# Nanobody substitutions at the surface of a Halolactibacillus RelE/StbE mRNA interferase

The binder covers a surface of the Halolactibacillus mRNA interferase RelE/StbE where the N-terminus and first strand lie beside a helical face, mixing hydrophobic side chains with charged and polar ones. It is a nanobody (VHH) that reaches this surface with its three CDR loops and part of its framework. All structures and outcomes here are computed predictions, with no binding measured.

Target sequence: MYDITFTRHSEKYFKKLKEKPLKKMYKLTLEKIQFNPYSGQQKRGDLSKVYSFDMRYQGVNYEIAYLIIEHPQSKIVVILAGTRENFYEQLKRLI

Starting nanobody: QVQLQESGGGLVQSGGSLRLSCAASRNARFAKIMGWYRQAPGNQRELVASIVKNGNTRYVDSVKGRFTISRDIAENTVYLQMNSLNPEDTAVYYCKGNKWRGFLNYSYWGKGTQVTVSS

Here is the predicted structure of the unmutated complex.
């Protein structure tokens, strides 16, 4: 399994979450990513180094975007999480 | 907080088998995902196998078909059955889990058990 790390941007997002069921859904999804990060969807084009994992919560689509680092030590870098609205544009600004 | 203890290492001839055990202390709950890692001298510590609480497993290619990871939830123990061992399997083997504190994910490791495979 891969170690999970967060960018400053993504860490701030998660620290601000208050809704416990949403936090639980994110943790379950992060555990799936940790177990097999290649089970996520690889992004296209200039974002092809980015993987994402989609979730649905209370009728709203959420997404986690992350990088897979294999060397020198296998880890996941979570770069963005949130609702799908404007997700691609936010992701491009962070890369 | 969580203490992991590996056992079952030792010296074995090529082609032999060993069974490693990893136990958590004091009724500590194992992480949902547990794993076995190994480190040979001069190399980085590498994943060998991992197991999810639901029973899903993953293996690195070099051990597929020879090694089996399993867990006993009632006994709070994770196992690594190692068959058809060869000298390249010689390493210190570590058990690893992860724990959440908020959204921070912390690794915790056992102390390791030596496996030596002679030709």
């Amino acid at each position: 399994m891969y170690d999970i790390t967060f960018t400053r941007h993504s860490e701030k997002y998660f620290k601000k979450l208050k809704e416990k069921p949403l936090k639980k859904m994110y943790k379950l999804t992060l555990e799936k990513i940790q177990f097999n990060p290649y089970s996520g969807q690889q992004k296209r084009g200039d974002l092809s180094k980015v993987y994402s994992f989609d979730m649905r919560y209370q009728g709203v689509n959420y997404e986690i975007a992350y990088l897979i680092i294999e060397h020198p030590q296998s880890k996941i870098v979570v770069i963005l999480a949130g609702t799908r609205e404007n997700f691609y544009e936010q992701l491009k600004r962070l890369i | 907080q969580v203490q992991l203890q590996e056992s079952g290492g030792g010296l074995v001839q090529s082609g032999g088998s060993l069974r490693l055990s990893c136990a958590a202390s004091r009724n500590a709950r194992f992480a949902k995902i547990m794993g076995w890692y190994r480190q040979a001298p001069g190399n980085q510590r590498e994943l060998v196998a991992s197991i999810v609480k639901n029973g899903n497993t993953r293996y690195v290619d070099s051990v597929k078909g020879r090694f089996t990871i399993s867990r006993d939830i009632a006994e709070n123990t994770v196992y690594l059955q190692m068959n058809s061992l060869n000298p390249e399997d010689t390493a210190v083997y570590y058990c690893k889990g992860n724990k959440w504190r908020g959204f921070l994910n912390y690794s915790y490791w056992g102390k390791g058990t030596q496996v030596t495979v002679s030709s």

Numbering is sequential along each chain and follows no antibody scheme. Every substitution is made in the binder, and each candidate is built on and compared with the current lead, initially the starting nanobody.

## CDR2 and CDR3 along the target helix and N-terminus

R58D, in CDR2, underperforms the starting design in silico. The arginine lies against target F35 and N36 and hydrogen-bonds to the F35 backbone. Aspartate is shorter, oppositely charged and unable to donate such a bond. This may explain the result, although the candidate has no reliable predicted pose to inspect.

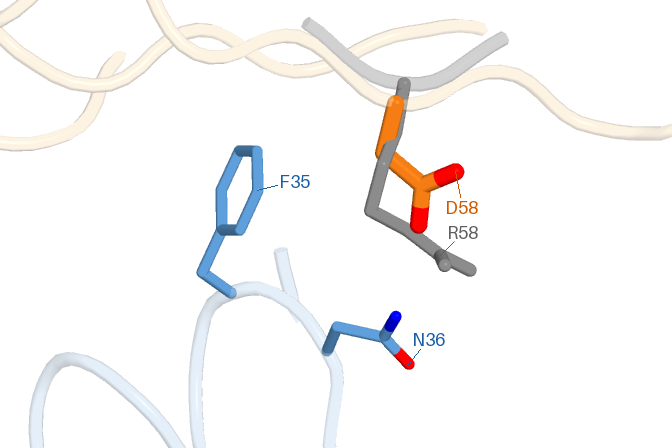
R58D beside target F35 and N36, with the old side chain in gray, the new one in orange and target residues in blue. Throughout, dashed lines are the polar contacts of just the one model drawn; some don't hold up in repeat predictions, and the text doesn't count them.

With K96L, at the base of CDR3, predicted binding is reduced. The lysine touches target M1 and forms a salt bridge with target D3. Leucine could suit a methionine neighbor but offers the aspartate no charge partner, a plausible reason why the complex cannot be modelled with confidence.

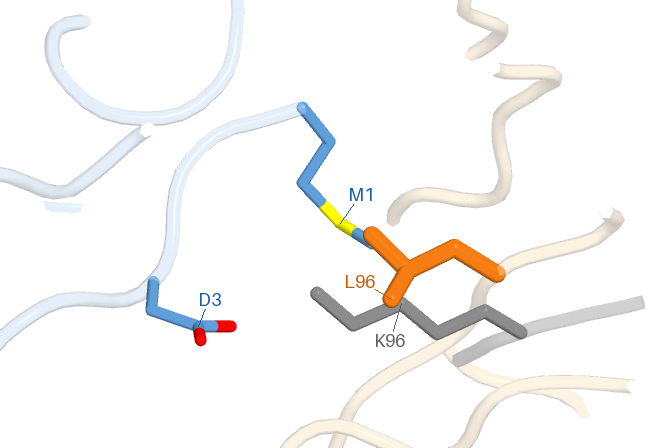
K96L with target M1 and D3.

G102A, within CDR3, also reduces predicted binding. The glycine backbone hydrogen-bonds to target K27, and adding just a methyl group leaves the binder's placement uncertain. The loop may need a backbone shape that glycine adopts more easily than other residues.

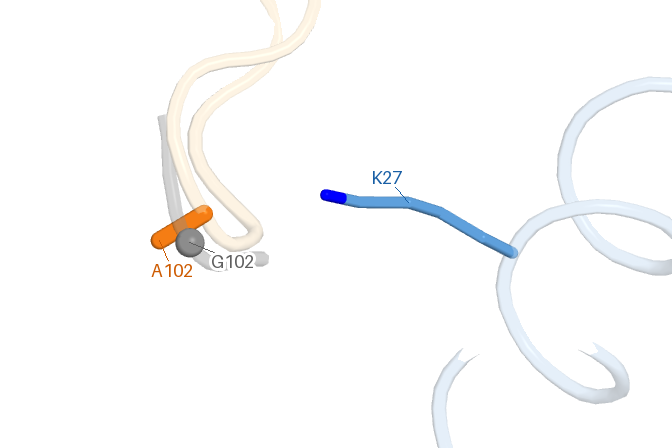
G102A next to target K27.

The CDR3 candidate W100V underperforms in silico. Tryptophan spans target I4, K27, L30 and E31 and hydrogen-bonds to that glutamate. Valine remains hydrophobic but lacks both the broad ring and its NH donor. No dependable pose emerges, suggesting that hydrophobicity alone is insufficient here.

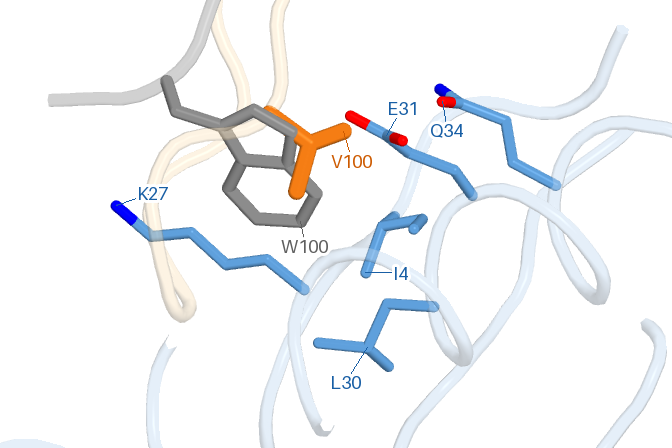
W100V laid onto the earlier design's pose, with target I4, K27, L30, E31 and Q34.

## CDR3 between the first strand and the helices

N98Y, in CDR3, outperforms the starting design in silico by a wide margin. Asparagine only grazes target M1, D3 and Q34, whereas tyrosine rests against them and hydrogen-bonds to D3. The ring probably fills underused space while supplying a polar partner for the aspartate. Elsewhere, binder S50 meets target M1 and binder N105 meets target I4, while binder S107 loses its hydrogen bond to target D3. This candidate becomes the current lead.

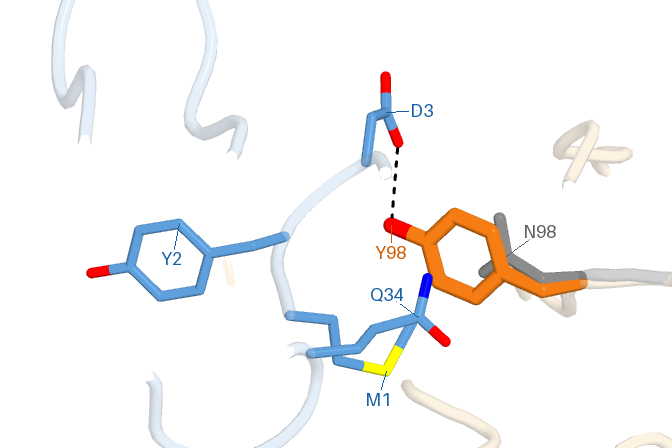
N98Y among target M1, Y2, D3 and Q34.

Predicted binding is improved by F103W, farther along CDR3. Phenylalanine sits among target F14, L17, K23, Y26, K27 and L30. Tryptophan gives up the leucines, reaches target K15 and hydrogen-bonds to the F14 backbone. Its indole NH, which phenylalanine lacks, may anchor the ring at this site. Binder W100 also gains contact with target F6, while binder K32 loses its salt bridge to target E31. The current lead now carries N98Y/F103W.

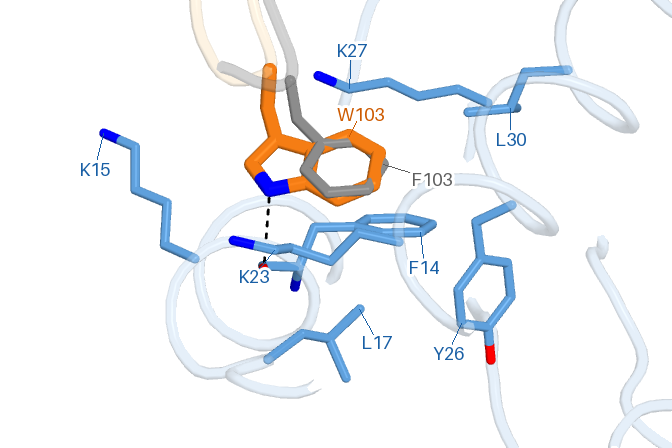
F103W with target F14, K15, L17, K23, Y26, K27 and L30.

N105S, also in CDR3, greatly reduces predicted binding. Asparagine contacts target I4 and hydrogen-bonds to target Q34, but the shorter serine scarcely reaches either. Binder Y37 and S50 also lose their packing against target M1. Gains elsewhere, including a restored salt bridge from binder K32 to target E31, evidently do not compensate.

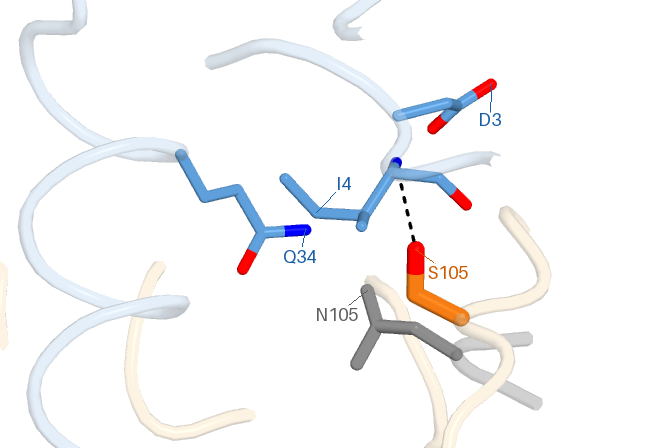
N105S near target D3, I4 and Q34.

## CDR2 around target F35

N56H leaves predicted binding essentially unchanged. Both asparagine and histidine lie against target F35 from this CDR2 position, so the imidazole ring appears to add little to what the amide provides. The current lead keeps N56.

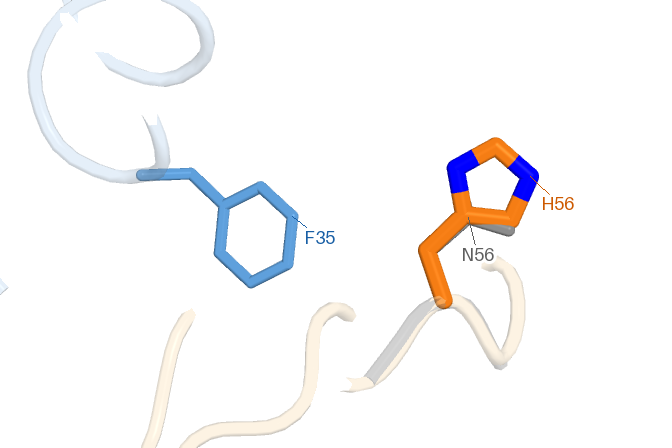
N56H beside target F35.

The R58I candidate underperforms the current lead in silico. Isoleucine preserves the packing against target F35 and N36 but cannot make arginine's hydrogen bond to the F35 backbone. This points to a role for the polar end of arginine, although contacts also shift in the binder's CDR1 and framework.

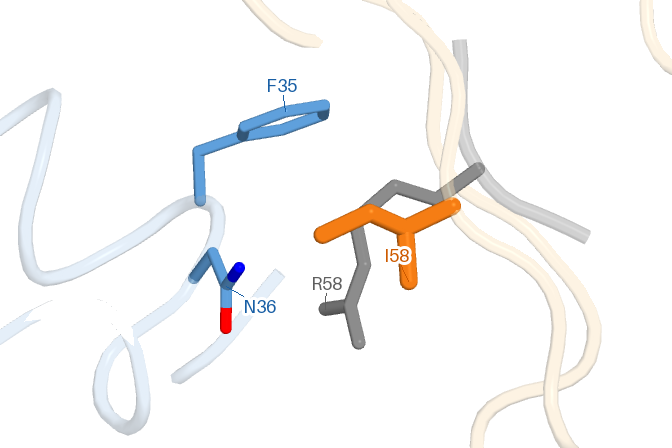
R58I with target F35 and N36.

## CDR3 and CDR1 around target M1 and Q34

With Y98K, predicted binding is sharply reduced. Lysine still touches target M1 and Q34, and it forms a salt bridge with target D3. In the current lead, however, tyrosine lies against D3 and hydrogen-bonds to both its side chain and its backbone. A flexible charged chain seems a poor replacement for that fit. Packing is also lost between binder I33 and target Q34, and from binder Y37 and S50 to target M1.

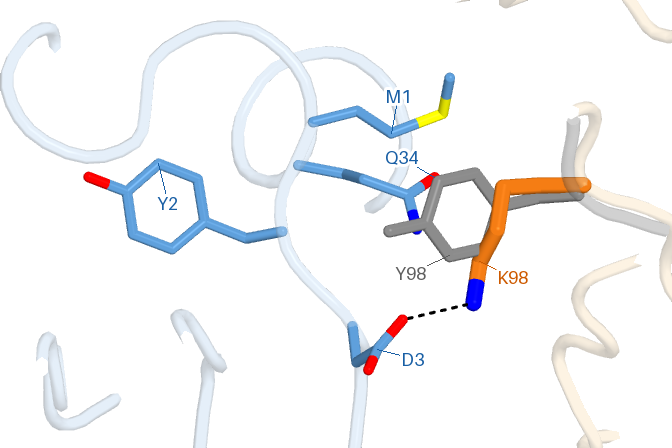
Y98K among target M1, Y2, D3 and Q34.

I33L, in CDR1, performs about the same as the current lead in silico. Leucine contacts target M1, Q34 and F35 just as isoleucine does, suggesting that this patch accepts either branching pattern in an aliphatic side chain of this size. The substitution is not carried forward.

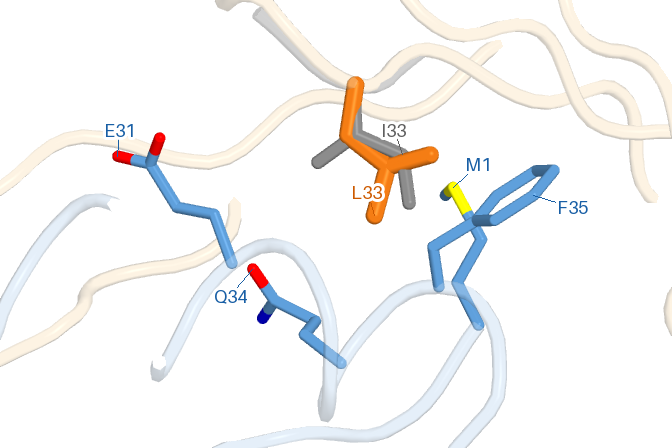
I33L with target M1, E31, Q34 and F35.

Y98Q underperforms by a large margin in silico. Glutamine retains contact with target M1 alone, losing the packing against target D3 and Q34 and the hydrogen bonds to D3. Binder Y37 and S50 again cease to pack against M1. Taken with asparagine and lysine, this suggests that position 98 needs ring bulk as well as polarity.

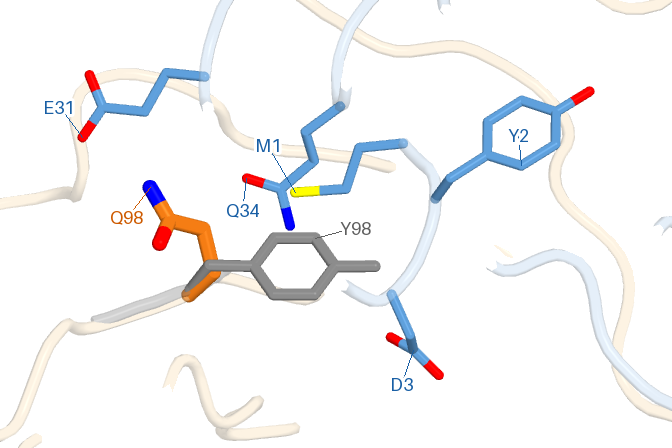
Y98Q with target M1, Y2, D3, E31 and Q34.

## The binder loops along the helix from target K27 to F35

Predicted binding is greatly reduced by G102I. The backbone hydrogen bond to target K27 survives, so the contacts do not explain the drop. Since alanine also fares worse than glycine, strain or crowding from a side chain at this point in CDR3 is a reasonable inference.

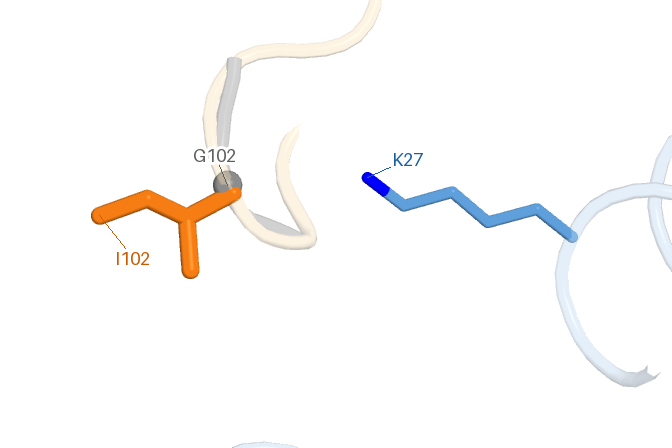
G102I next to target K27.

N105T strongly underperforms the current lead in silico. Threonine stays against target I4 and adds a hydrogen bond to its backbone, but the bond to target Q34 disappears. As with serine, binder Y37 and S50 lose their packing against target M1. A hydrogen bond to a different partner apparently cannot stand in for the one asparagine makes.

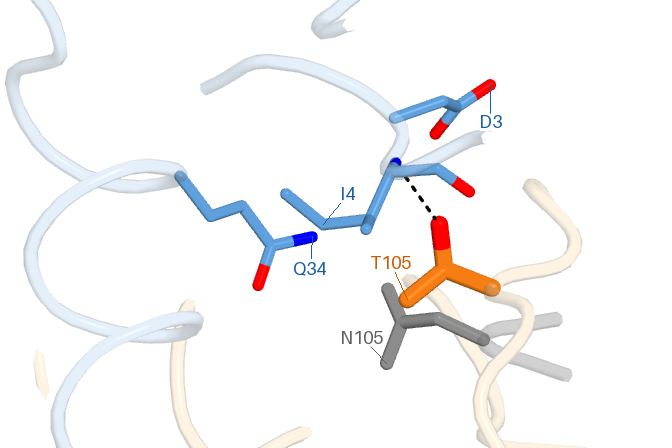
N105T near target D3, I4 and Q34.

For R58G, predicted binding is reduced. Without a side chain, this CDR2 position only brushes target F35 and loses both the hydrogen bond to its backbone and the contact with target N36. Aspartate, isoleucine and glycine all lack arginine's long hydrogen-bond donor, which may be their shared weakness.

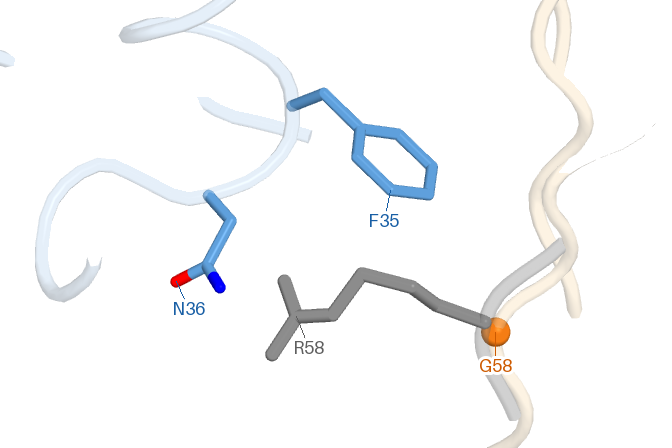
R58G beside target F35 and N36.

K32Y, in CDR1, produces no clear change in predicted binding. In the current lead, the binder's lysine touches target L28 and no longer forms a salt bridge with target E31. Tyrosine rests against E31 instead, in what looks like an even exchange of packing partners. The lysine is retained.

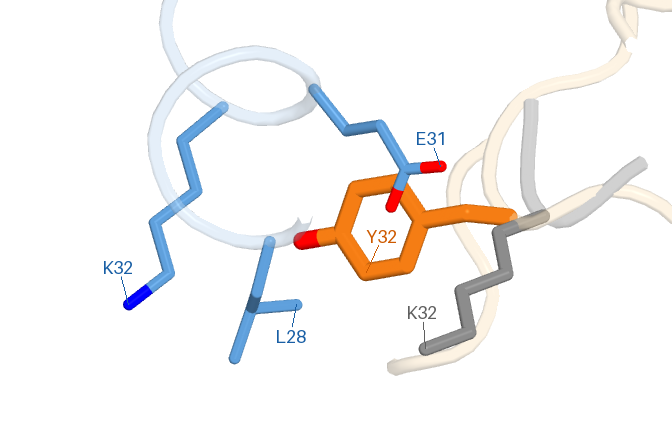
Binder substitution K32Y with the target's L28, E31 and K32.

The N105L candidate underperforms heavily in silico. Leucine is close to asparagine in size and keeps the contact with target I4, but it cannot hydrogen-bond to target Q34. Binder W100 also loses its packing against target I4 and F6. Serine, threonine and leucine all forfeit the Q34 bond, making that loss a likely common cause.

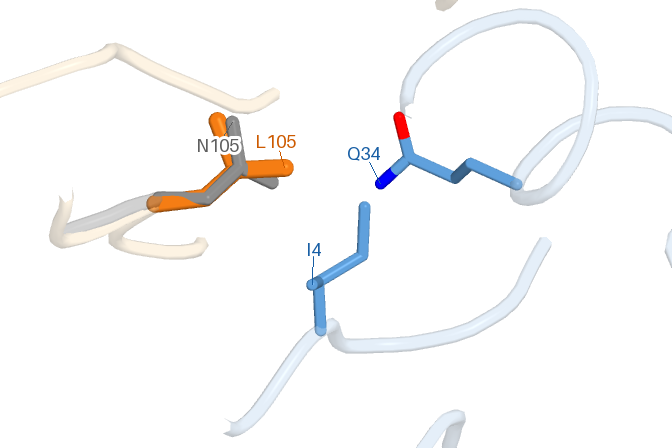
N105L with target I4 and Q34.

W100N causes a large reduction in predicted binding. In the current lead, tryptophan covers target I4, F6, K27 and L30 while hydrogen-bonding to target E31. Asparagine could donate a hydrogen bond but has little nonpolar surface, and the candidate cannot be placed reliably on the target. Together with valine, it suggests that a small side chain, polar or hydrophobic, cannot do the work of the indole.

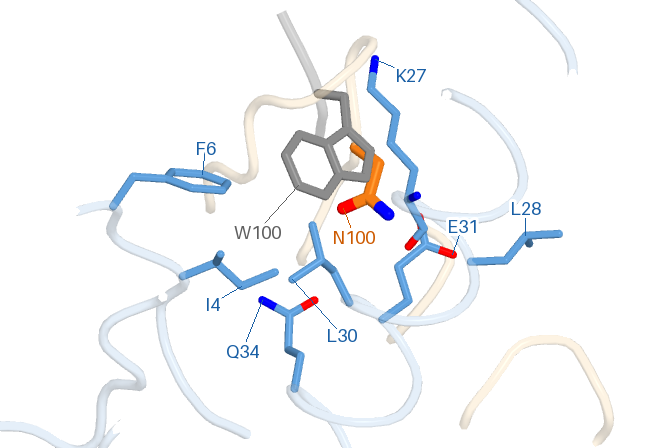
W100N laid onto the earlier design's pose, with target I4, F6, K27, L28, L30, E31 and Q34.

## The whole interface

The best design overall is N98Y/F103W, which far outperforms the starting nanobody in silico and has a confidently predicted interface.

Final nanobody: QVQLQESGGGLVQSGGSLRLSCAASRNARFAKIMGWYRQAPGNQRELVASIVKNGNTRYVDSVKGRFTISRDIAENTVYLQMNSLNPEDTAVYYCKGYKWRGWLNYSYWGKGTQVTVSS

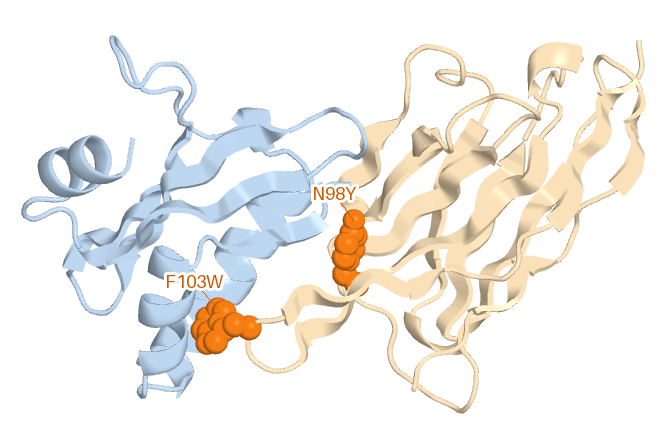
The whole final complex, with the target in pale blue, the binder in pale orange and the side chains that differ from the start as orange spheres.

The predictions favor a binder whose CDR3 presents large aromatic side chains that also form hydrogen bonds. Tyrosine at 98 covers target M1, D3 and Q34 and bonds to D3. Tryptophan at 100 bridges the first strand and the helix and bonds to target E31, while tryptophan at 103 lies among the target's aromatic and lysine side chains and bonds to its F14 backbone.

Around these rings, the predictions favor keeping binder K96 for its salt bridge with target D3, N105 for its bond to target Q34, R58 for its bond to the target F35 backbone, and glycine at 102. There is some latitude in CDR1 and CDR2, where K32Y, I33L and N56H each leave predicted binding about the same.

The changes to avoid are nonaromatic replacements at binder positions 98 and 100, added side chains at 102, and substitutions at 58, 96 or 105 that remove the polar interaction. Preserved packing at 58 and 105, a different hydrogen bond at 105 and a new salt bridge at 98 all fail to maintain predicted binding.